Mutations of a minibinder directed at 1-pyrroline-5-carboxylate dehydrogenase

A protein surface that mixes exposed hydrocarbon with charged groups poses a chemical problem: a binder has to cover the former while leaving the latter either paired or solvated. The site studied here, on 1-pyrroline-5-carboxylate dehydrogenase from Gammaproteobacteria, presented leucine, valine and phenylalanine among acidic and basic side chains. The binder was a helical protein of 93 residues. All structures and binding outcomes were computational estimates, and none was measured.

Target sequence, possibly one domain of the protein: MYIRVYTNRFVIRAFGEPEIEIEGTPDKPFTTERLLVGSFQEAEKTLSQGIKKSLGSGLIKKTPVVVIHPKEKTEGGLSEVEVKVFRELALGSGAAKVVVHEGSELTKDEVLEKLKNA

Starting binder sequence: SEYAAALDLINDMRALRAKMARLLREAREDGVNREARLAKLRRKAEDQGEQLLDFFGYYVKKSSLSEGEKASLRRDMKEAVRALDELIAESAQ

Predicted complex (target, then binder):
Amino acid sequence: MYIRVYTNRFVIRAFGEPEIEIEGTPDKPFTTERLLVGSFQEAEKTLSQGIKKSLGSGLIKKTPVVVIHPKEKTEGGLSEVEVKVFRELALGSGAAKVVVHEGSELTKDEVLEKLKNA
Amino acid sequence: SEYAAALDLINDMRALRAKMARLLREAREDGVNREARLAKLRRKAEDQGEQLLDFFGYYVKKSSLSEGEKASLRRDMKEAVRALDELIAESAQ
Repeated sequence: MYIRVYTNRFVIRAFGEPEIEIEGTPDKPFTTERLLVGSFQEAEKTLSQGIKKSLGSGLIKKTPVVVIHPKEKTEGGLSEVEVKVFRELALGSGAAKVVVHEGSELTKDEVLEKLKNA
Repeated sequence: SEYAAALDLINDMRALRAKMARLLREAREDGVNREARLAKLRRKAEDQGEQLLDFFGYYVKKSSLSEGEKASLRRDMKEAVRALDELIAESAQ
């Protein structure tokens, strides 16, 4: 599963058959002027709902392995605090394993390779 | 344990302060582009402190810790935040 994080928005790509991509948006903003995740609670609520939708009916005991990729407010790279927050966000939202990615958008094969080495 | 994890977040806040204290001192002593470097470092300290505090508050709120344990952890984090805020304010003088 590949999760891209934007201002008040998650784009969740699940590599099942069929492959699906959904958008998660919050009831209340989780992004502040300077912090992509300024409200952890609102971000976790939003992402949990999005992950649940991407897994379908929920009768499958599938705990996803996730690459989480912040796409905005990343100038100068992620701080140690930010990396911890994105990791905990994905784990708290239902991920079994998490890789926090910085930089260029990943292809499916690149995501799968990163998860293999996690 | 949940208590140990919350304590680790408090220690992360203390470590943030210690790191920023060192970086602010070095920026002040080196002199070149001092004002811009100091302003950037203060902003980083504020942003990281704010984010860590927000996560801590949520973590403790959702925990199964006793009210006494929550109160103790919240008090200790409040003191760690105050120390960081004092560092930031002193660096602006």

The binder's second helix lay across the site, from target Arg34 and Leu35, past Val81 and Val85, to Phe40 and Glu44, while its first helix met target Lys84. Each candidate was made from and compared with the best design so far, termed the reference.

Candidate 1 changed aspartate 47 to proline, leucine 52 to threonine and tyrosine 58 to arginine. Carrying these mutations, the binder was predicted to bind far worse than the reference. Binder Asp47 had formed a salt bridge with target Arg34, Leu52 had grazed target Val81, and Tyr58 had covered target Phe40, Gln41 and Glu44. No reliable placement emerged for the variant. Proline may have distorted the second helix, but the individual effects could not be separated.

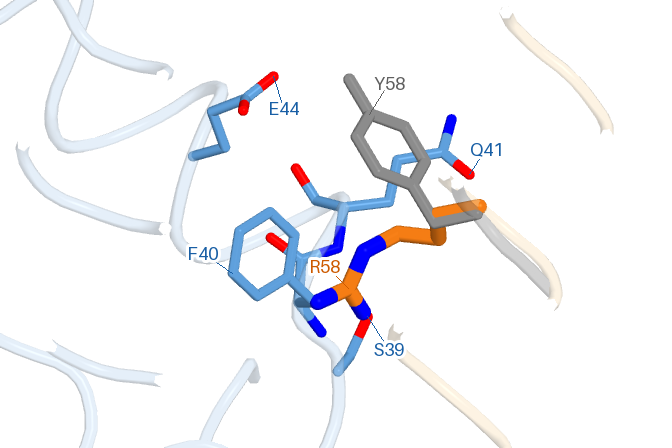
Tyrosine 58 to arginine, overlaid on the earlier pose near target Ser39, Phe40, Gln41 and Glu44, with the old side chain gray, the new one orange and target residues blue. The close-ups each come from a single predicted structure, whose polar contacts are dashed; the text follows the consensus of the predictions, so the two can differ.

Candidate 2 changed lysine 19 to histidine in the first helix. In short, worse binding was predicted. The lysine had only brushed target Glu80, and histidine made no lasting contact. Weaker electrostatic attraction was possible, but so marginal a contact explained little.

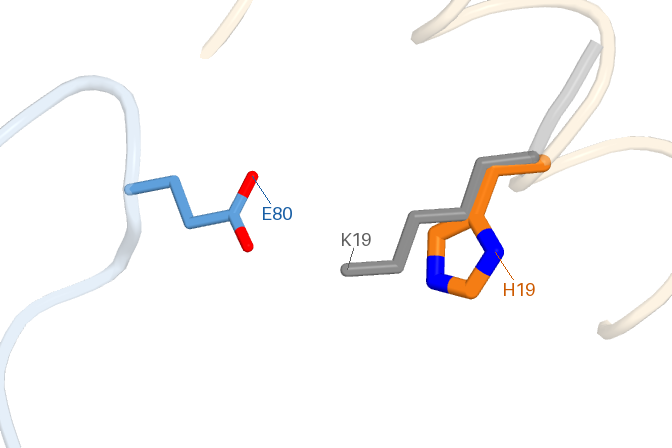
Lysine 19 to histidine, with target Glu80.

Candidate 3 changed arginine 43 to tyrosine, aspartate 47 to glutamine and glutamine 51 to isoleucine. Its modelled affinity appeared lower than that of the reference. Binder Tyr43 rested against target Arg34 without the former charge repulsion, while Gln47 exchanged the salt bridge for a hydrogen bond to that arginine's backbone. Binder Ile51 touched target Leu35 and Val85 but lost Val81 and the hydrogen bond to the Val37 backbone. Gains elsewhere, including a salt bridge from binder Glu50 to target Arg34, apparently did not compensate.

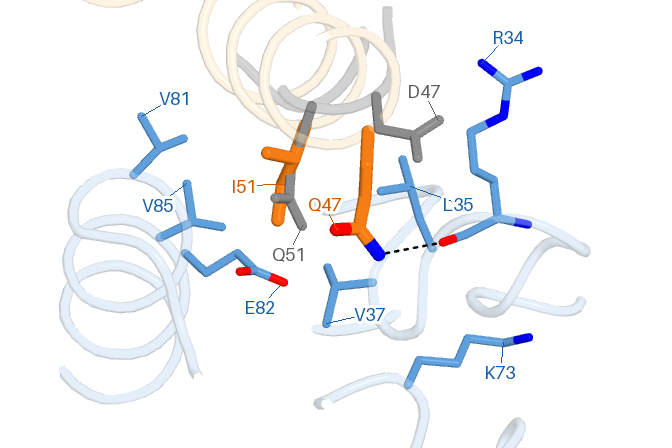
Glutamine 51 to isoleucine and aspartate 47 to glutamine, with target Arg34, Leu35, Val37, Val81 and Val85.

Candidate 4 changed glutamine 51 to arginine. With this mutation made, recognition of the target was predicted to deteriorate sharply. Glutamine had sat among target Leu35, Val81 and Val85, and the variant could not be positioned with confidence. A long, charged side chain probably suited this nonpolar patch poorly.

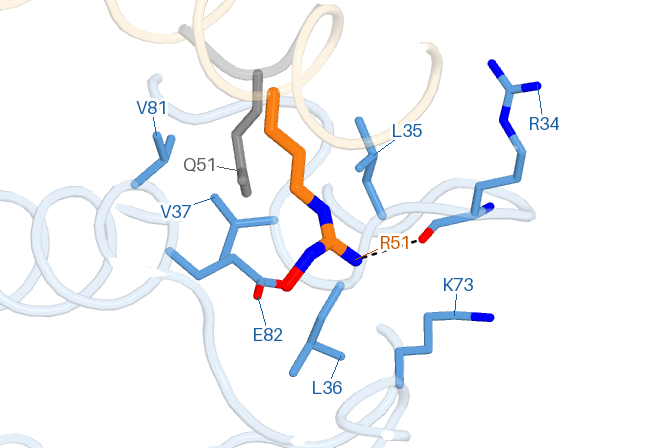
Glutamine 51 to arginine, with target Leu35, Val37, Val81 and Glu82.

Candidate 5 changed aspartate 47 to glutamate. Once this was introduced, binding was expected to decrease greatly relative to the reference. Aspartate had engaged target Arg34 and Leu35, whereas the variant had no well-defined binding mode. Since the charge was conserved, side-chain length appeared to matter.

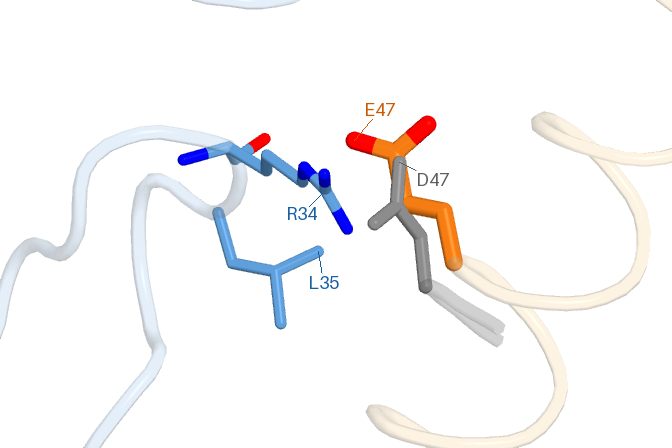
Aspartate 47 to glutamate, with target Arg34 and Leu35.

Candidate 6 changed phenylalanine 55 to leucine. For this variant, binding was expected to be stronger than that of the reference. Leucine lay against target Phe40 and Glu88, as the ring had. Binder Leu52 settled onto target Val81, although binder Gln51 lost its contacts with target Val37 and Val85. A smaller hydrophobic side chain may have let the helix seat more favorably. This candidate became the reference.

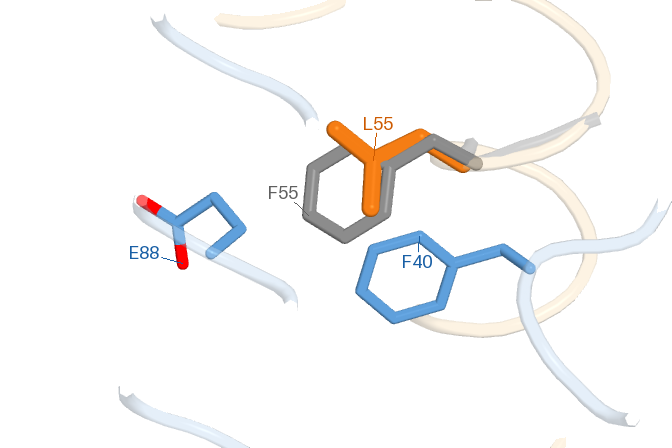
Phenylalanine 55 to leucine, with target Phe40 and Glu88.

Candidate 7 changed leucine 9 to glutamate, aspartate 47 to valine and glutamine 48 to tyrosine. Bearing these mutations, the binder was predicted to bind much worse. Binder Leu9 had rested on target Lys84, and Gln48 on target Ser79 and Val81. The new complex was too uncertain to interpret, although valine could not have preserved the salt bridge to target Arg34.

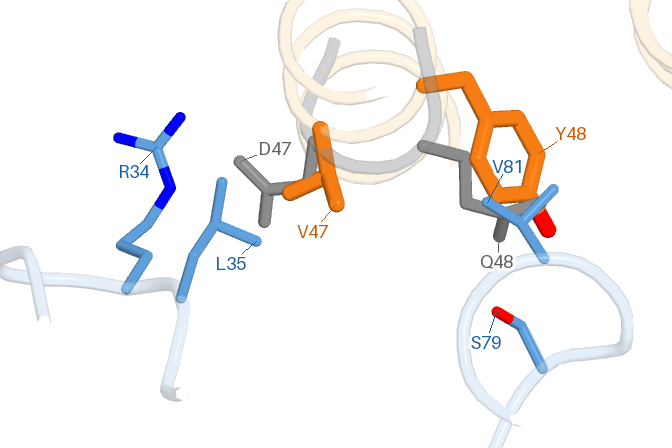
Aspartate 47 to valine and glutamine 48 to tyrosine, overlaid on the earlier pose near target Arg34, Leu35, Ser79 and Val81.

Candidate 8 changed aspartate 54 to serine. In brief, little change in binding was predicted. Serine kept the hydrogen bond to the target Phe40 backbone and also bonded to that of Gly38, suggesting that a small polar group sufficed. Binder Tyr59 gained a hydrogen bond to target Glu88, while binder Tyr58 and Lys62 lost their polar links to target Glu44. The mutation was not kept.

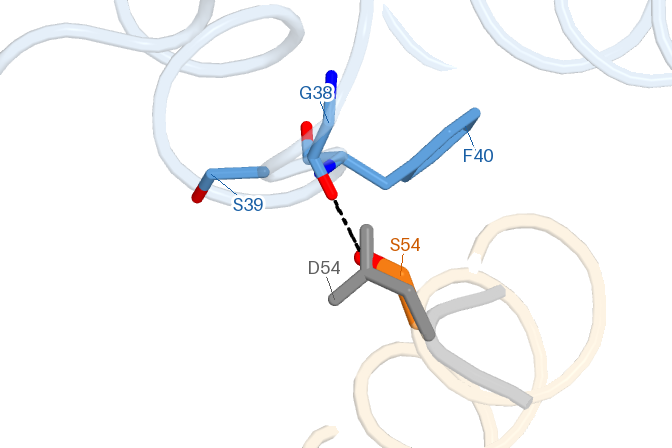
Aspartate 54 to serine, with target Gly38, Ser39 and Phe40.

Candidate 9 changed binder lysine 44 to arginine. Its computed affinity seemed about the same as that of the reference. Neither side chain engaged the target persistently, which probably explained the tolerance, and the reference stood.

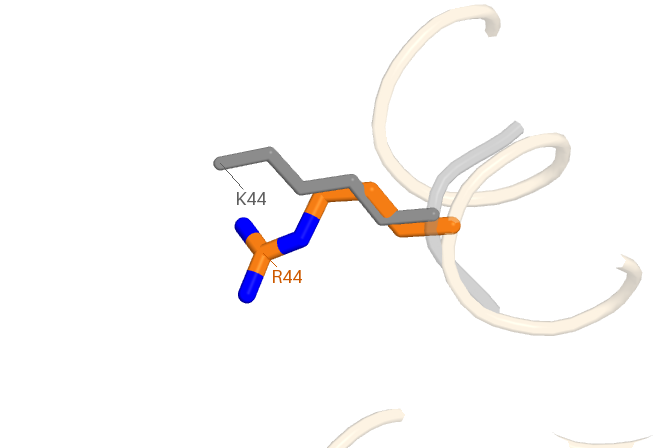
Lysine 44 to arginine, with no target residue near enough to be drawn.

Candidate 10 changed lysine 61 to arginine. With this mutation in place, recognition was predicted to continue essentially unaltered. Arginine turned a glancing contact with target Gln41 into a hydrogen bond, but binder Lys62 lost its salt bridge to target Glu44. These effects may have cancelled, and the reference was retained.

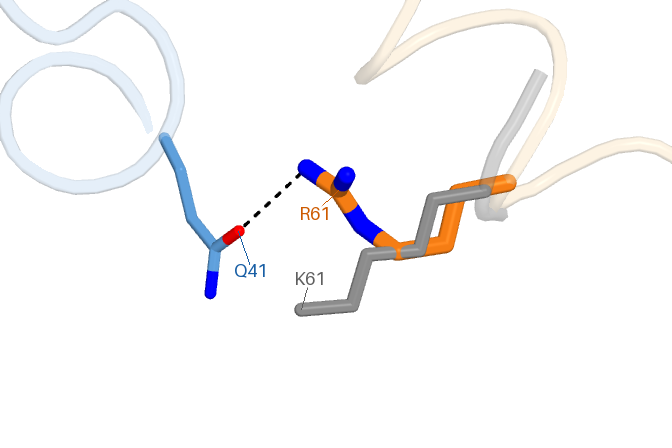
Lysine 61 to arginine, with target Gln41.

Candidate 11 changed aspartate 12 to proline, aspartate 47 to glutamate and glutamate 50 to alanine. Once these were combined, binding was expected to fall far below that of the reference. Binder Pro12 gave up the salt bridge to target Lys84 and may have disturbed the first helix. Binder Glu47 still paired with target Arg34, but neither it nor Ala50 reached target Leu35. Any of these losses could have contributed.

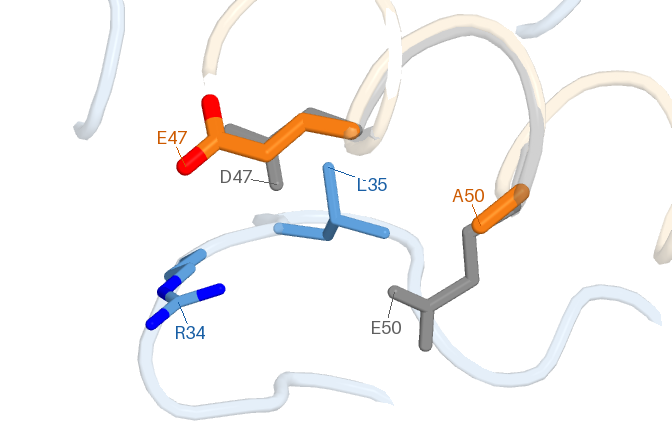
Aspartate 47 to glutamate and glutamate 50 to alanine, with target Arg34 and Leu35.

Candidate 12 changed leucine 55 to glutamate. For this variant, much weaker binding was expected. Leucine had contacted target Phe40 and Glu88, and no dependable arrangement was found after its replacement. A carboxylate would presumably cover the phenyl ring poorly and repel the target glutamate.

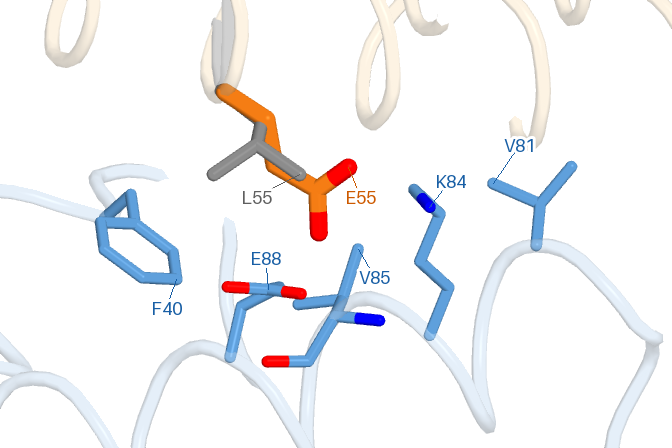
Leucine 55 to glutamate, overlaid on the earlier pose near target Phe40, Val81, Lys84, Val85 and Glu88.

Candidate 13 changed arginine 43 to tyrosine, aspartate 47 to tryptophan and glutamine 48 to histidine. Carrying these, the binder was predicted to bind far worse than the reference. Binder Tyr43 and Trp47 leaned on target Arg34, and His48 hydrogen-bonded to target Ser79. The salt bridge from position 47 disappeared, as did polar links to target Glu44. Added aromatic bulk seemed a poor substitute, even with binder Glu50 now pairing with target Arg34.

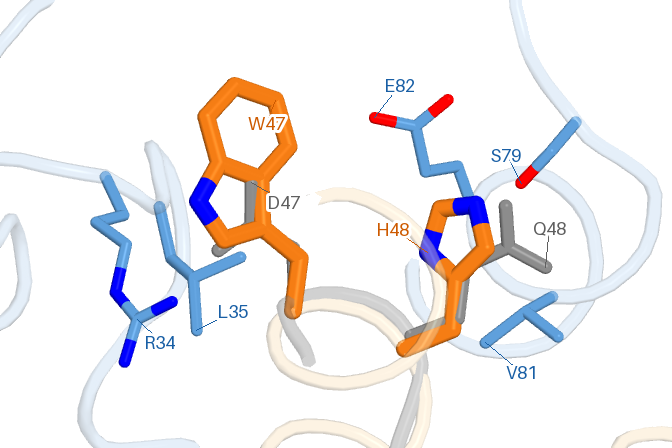
Glutamine 48 to histidine and aspartate 47 to tryptophan, with target Arg34, Leu35, Ser79, Val81 and Glu82.

Candidate 14 changed lysine 44 to arginine, glutamine 51 to leucine and lysine 61 to arginine. In short, better binding was predicted. Where the reference glutamine had touched only target Leu35, leucine also reached Val81 and Val85. Binder Arg44 made no stable contact, Arg61 and Tyr59 hydrogen-bonded to target Gln41 and Glu88 respectively, and polar links to target Glu44 were lost. Each arginine had been neutral alone, which pointed to hydrophobic burial by Leu51, although a joint effect remained possible. All three mutations entered the reference.

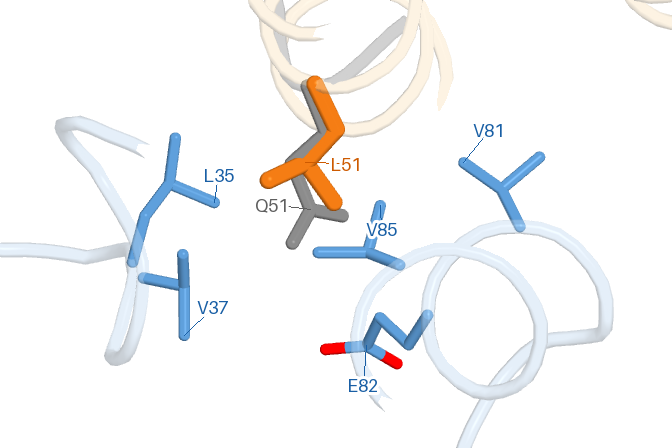
Glutamine 51 to leucine, with target Leu35, Val37, Val81, Glu82 and Val85.

Candidate 15 changed glutamine 48 to aspartate. Its modelled affinity appeared higher than that of the reference. Aspartate stayed against target Val81 and converted simple contact with Ser79 into a hydrogen bond. A short acceptor may have met that hydroxyl well enough to outweigh the like charge of nearby target Glu82 and the lost contact between binder Tyr58 and target Glu44. This candidate became the reference.

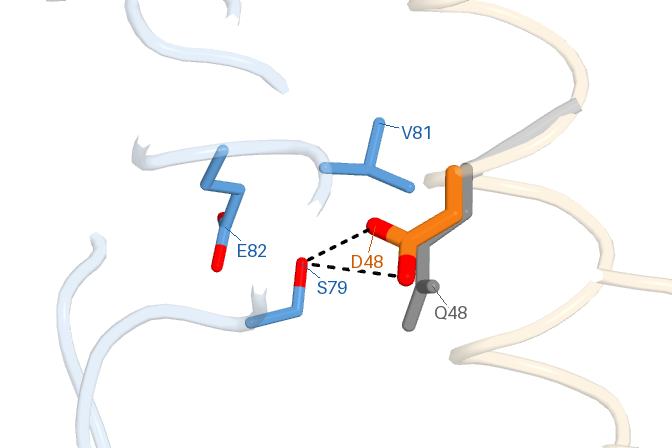
Glutamine 48 to aspartate, with target Ser79, Val81 and Glu82.

Candidate 16 changed aspartate 48 to glutamate, leucine 51 to valine and tyrosine 58 to phenylalanine. With these made, recognition was predicted to deteriorate. Binder Glu48 preserved the aspartate's contacts, but the shorter Val51 lost target Val81 and Glu82 while gaining Gly38. Binder Phe58 kept target Phe40 and exchanged Gln41 for Glu44, and the hydrogen bonds from binder Tyr59 and Arg61 disappeared. Poorer coverage of the nonpolar patch was one plausible cause.

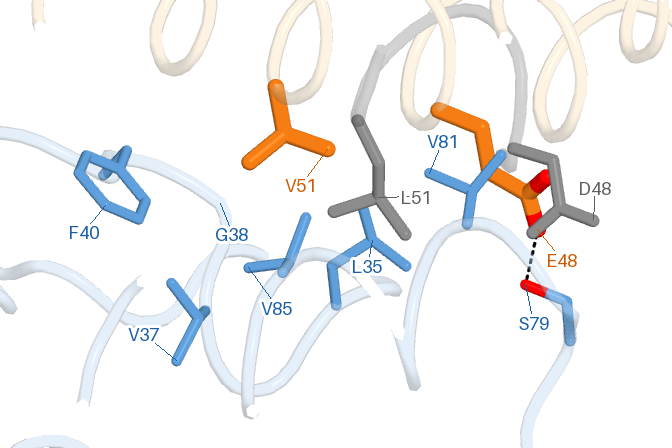
Leucine 51 to valine and aspartate 48 to glutamate, with target Leu35, Gly38, Ser79, Val81 and Val85.

Candidate 17 changed tyrosine 3 to arginine, the binder's own arginine 34 to leucine and tyrosine 59 to lysine. Once these were introduced, binding was expected to stay level with the reference. Binder positions 3 and 34 had no persistent target contact before or after. Binder Lys59 replaced the hydrogen bond to target Glu88 with a salt bridge, and Tyr58 regained target Glu44. The cost of desolvating charges may have offset these gains. None of the mutations was kept.

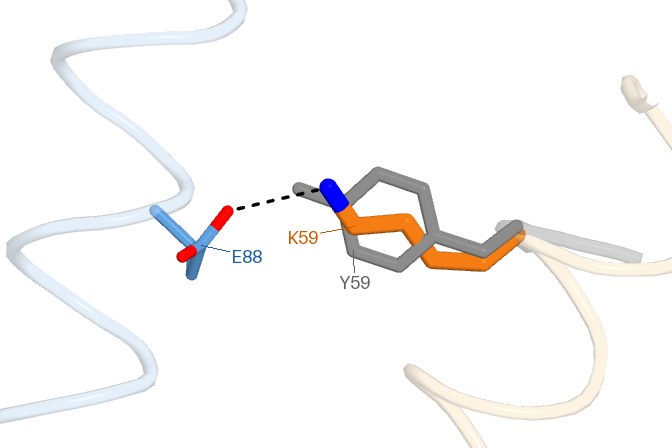
Tyrosine 59 to lysine, with target Glu88.

Candidate 18 changed aspartate 47 to serine, aspartate 54 to glutamate and tyrosine 58 to serine. For this variant, binding was expected to be weaker than that of the reference. Binder Ser47 touched target Arg34 without a salt bridge, Glu54 kept the hydrogen bond to the target Phe40 backbone, and Ser58 retained target Phe40 but lost Gln41. New salt bridges from binder Glu50 and Lys62 apparently did not make up for the missing carboxylate and ring.

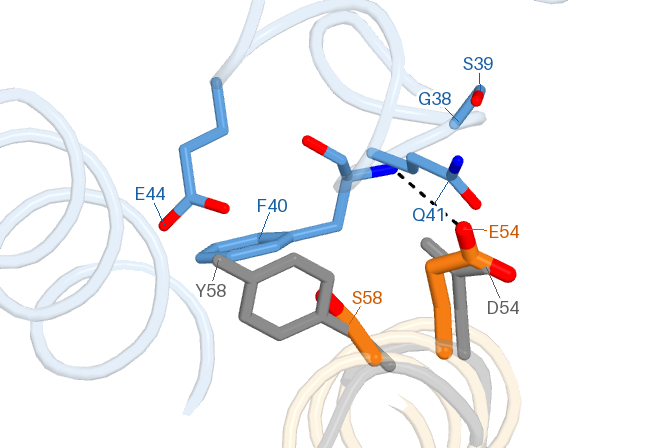
Aspartate 54 to glutamate and tyrosine 58 to serine, with target Gly38, Ser39, Phe40, Gln41 and Glu44.

Candidate 19 changed arginine 43 to glutamate, leucine 51 to tyrosine and aspartate 54 to proline. Bearing these, the binder was predicted to bind far worse. Binder Glu43 turned repulsion from target Arg34 into a salt bridge, while Tyr51 hydrogen-bonded to the target Leu36 backbone but left Val81. Binder Pro54 lost the hydrogen bond to target Phe40. Helix distortion or crowding by tyrosine may have outweighed the improved charge pairing.

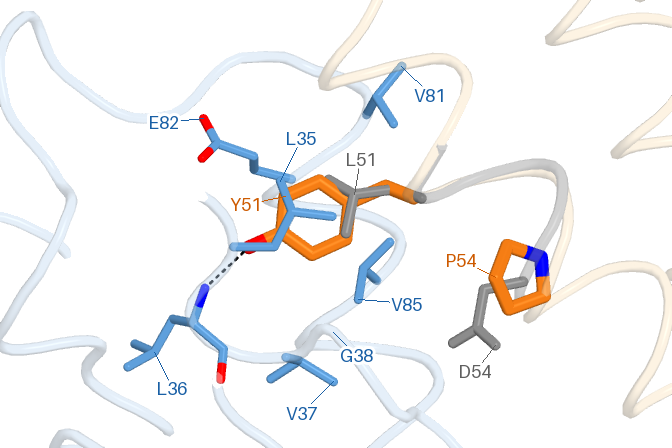
Leucine 51 to tyrosine and aspartate 54 to proline, with target Leu35, Leu36, Val37, Val81, Glu82 and Val85.

Candidate 15 was the best design overall and was predicted to bind far better than the starting binder, with a confidently modelled interface. It carried lysine 44 to arginine, glutamine 48 to aspartate, glutamine 51 to leucine, phenylalanine 55 to leucine and lysine 61 to arginine.

Final binder sequence: SEYAAALDLINDMRALRAKMARLLREAREDGVNREARLAKLRRRAEDDGELLLDLFGYYVRKSSLSEGEKASLRRDMKEAVRALDELIAESAQ

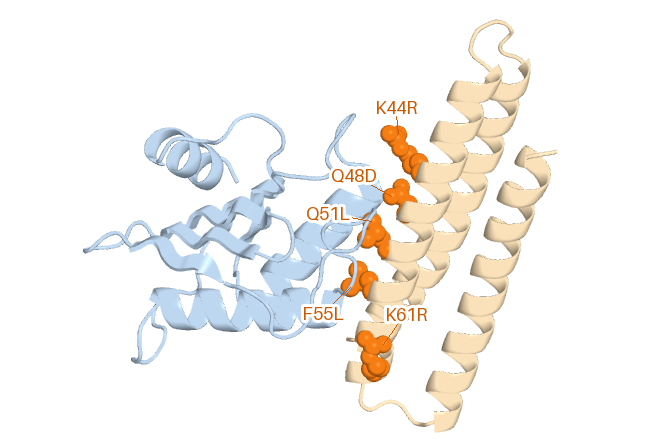
The whole final complex, with the target pale blue, the binder pale orange and side chains that differ from the start as orange spheres.

Taken together, the predictions favored a helix with medium-sized aliphatic side chains at the center of the interface: leucine at binder position 51 against target Leu35, Val81 and Val85, and leucine at 55 against target Phe40. Beside these they favored short carboxylates, with binder Asp47 paired to target Arg34 and Asp48 hydrogen-bonded to target Ser79. The best design also kept binder Tyr58 over target Phe40, and binder Leu9 and Asp12 against target Lys84, although these were only mutated in combination. Position 54 accepted aspartate or serine as a partner for the target backbone, positions 44 and 61 accepted lysine or arginine, and position 59 appeared to tolerate lysine in place of tyrosine.

The predictions disfavored arginine at 51, glutamate at 55, lengthening of the acid at 47 and histidine at 19. Every candidate with a new proline in a helix also had much weaker predicted binding, though each carried other mutations. Additional polar contacts were not in themselves a reliable guide to improvement.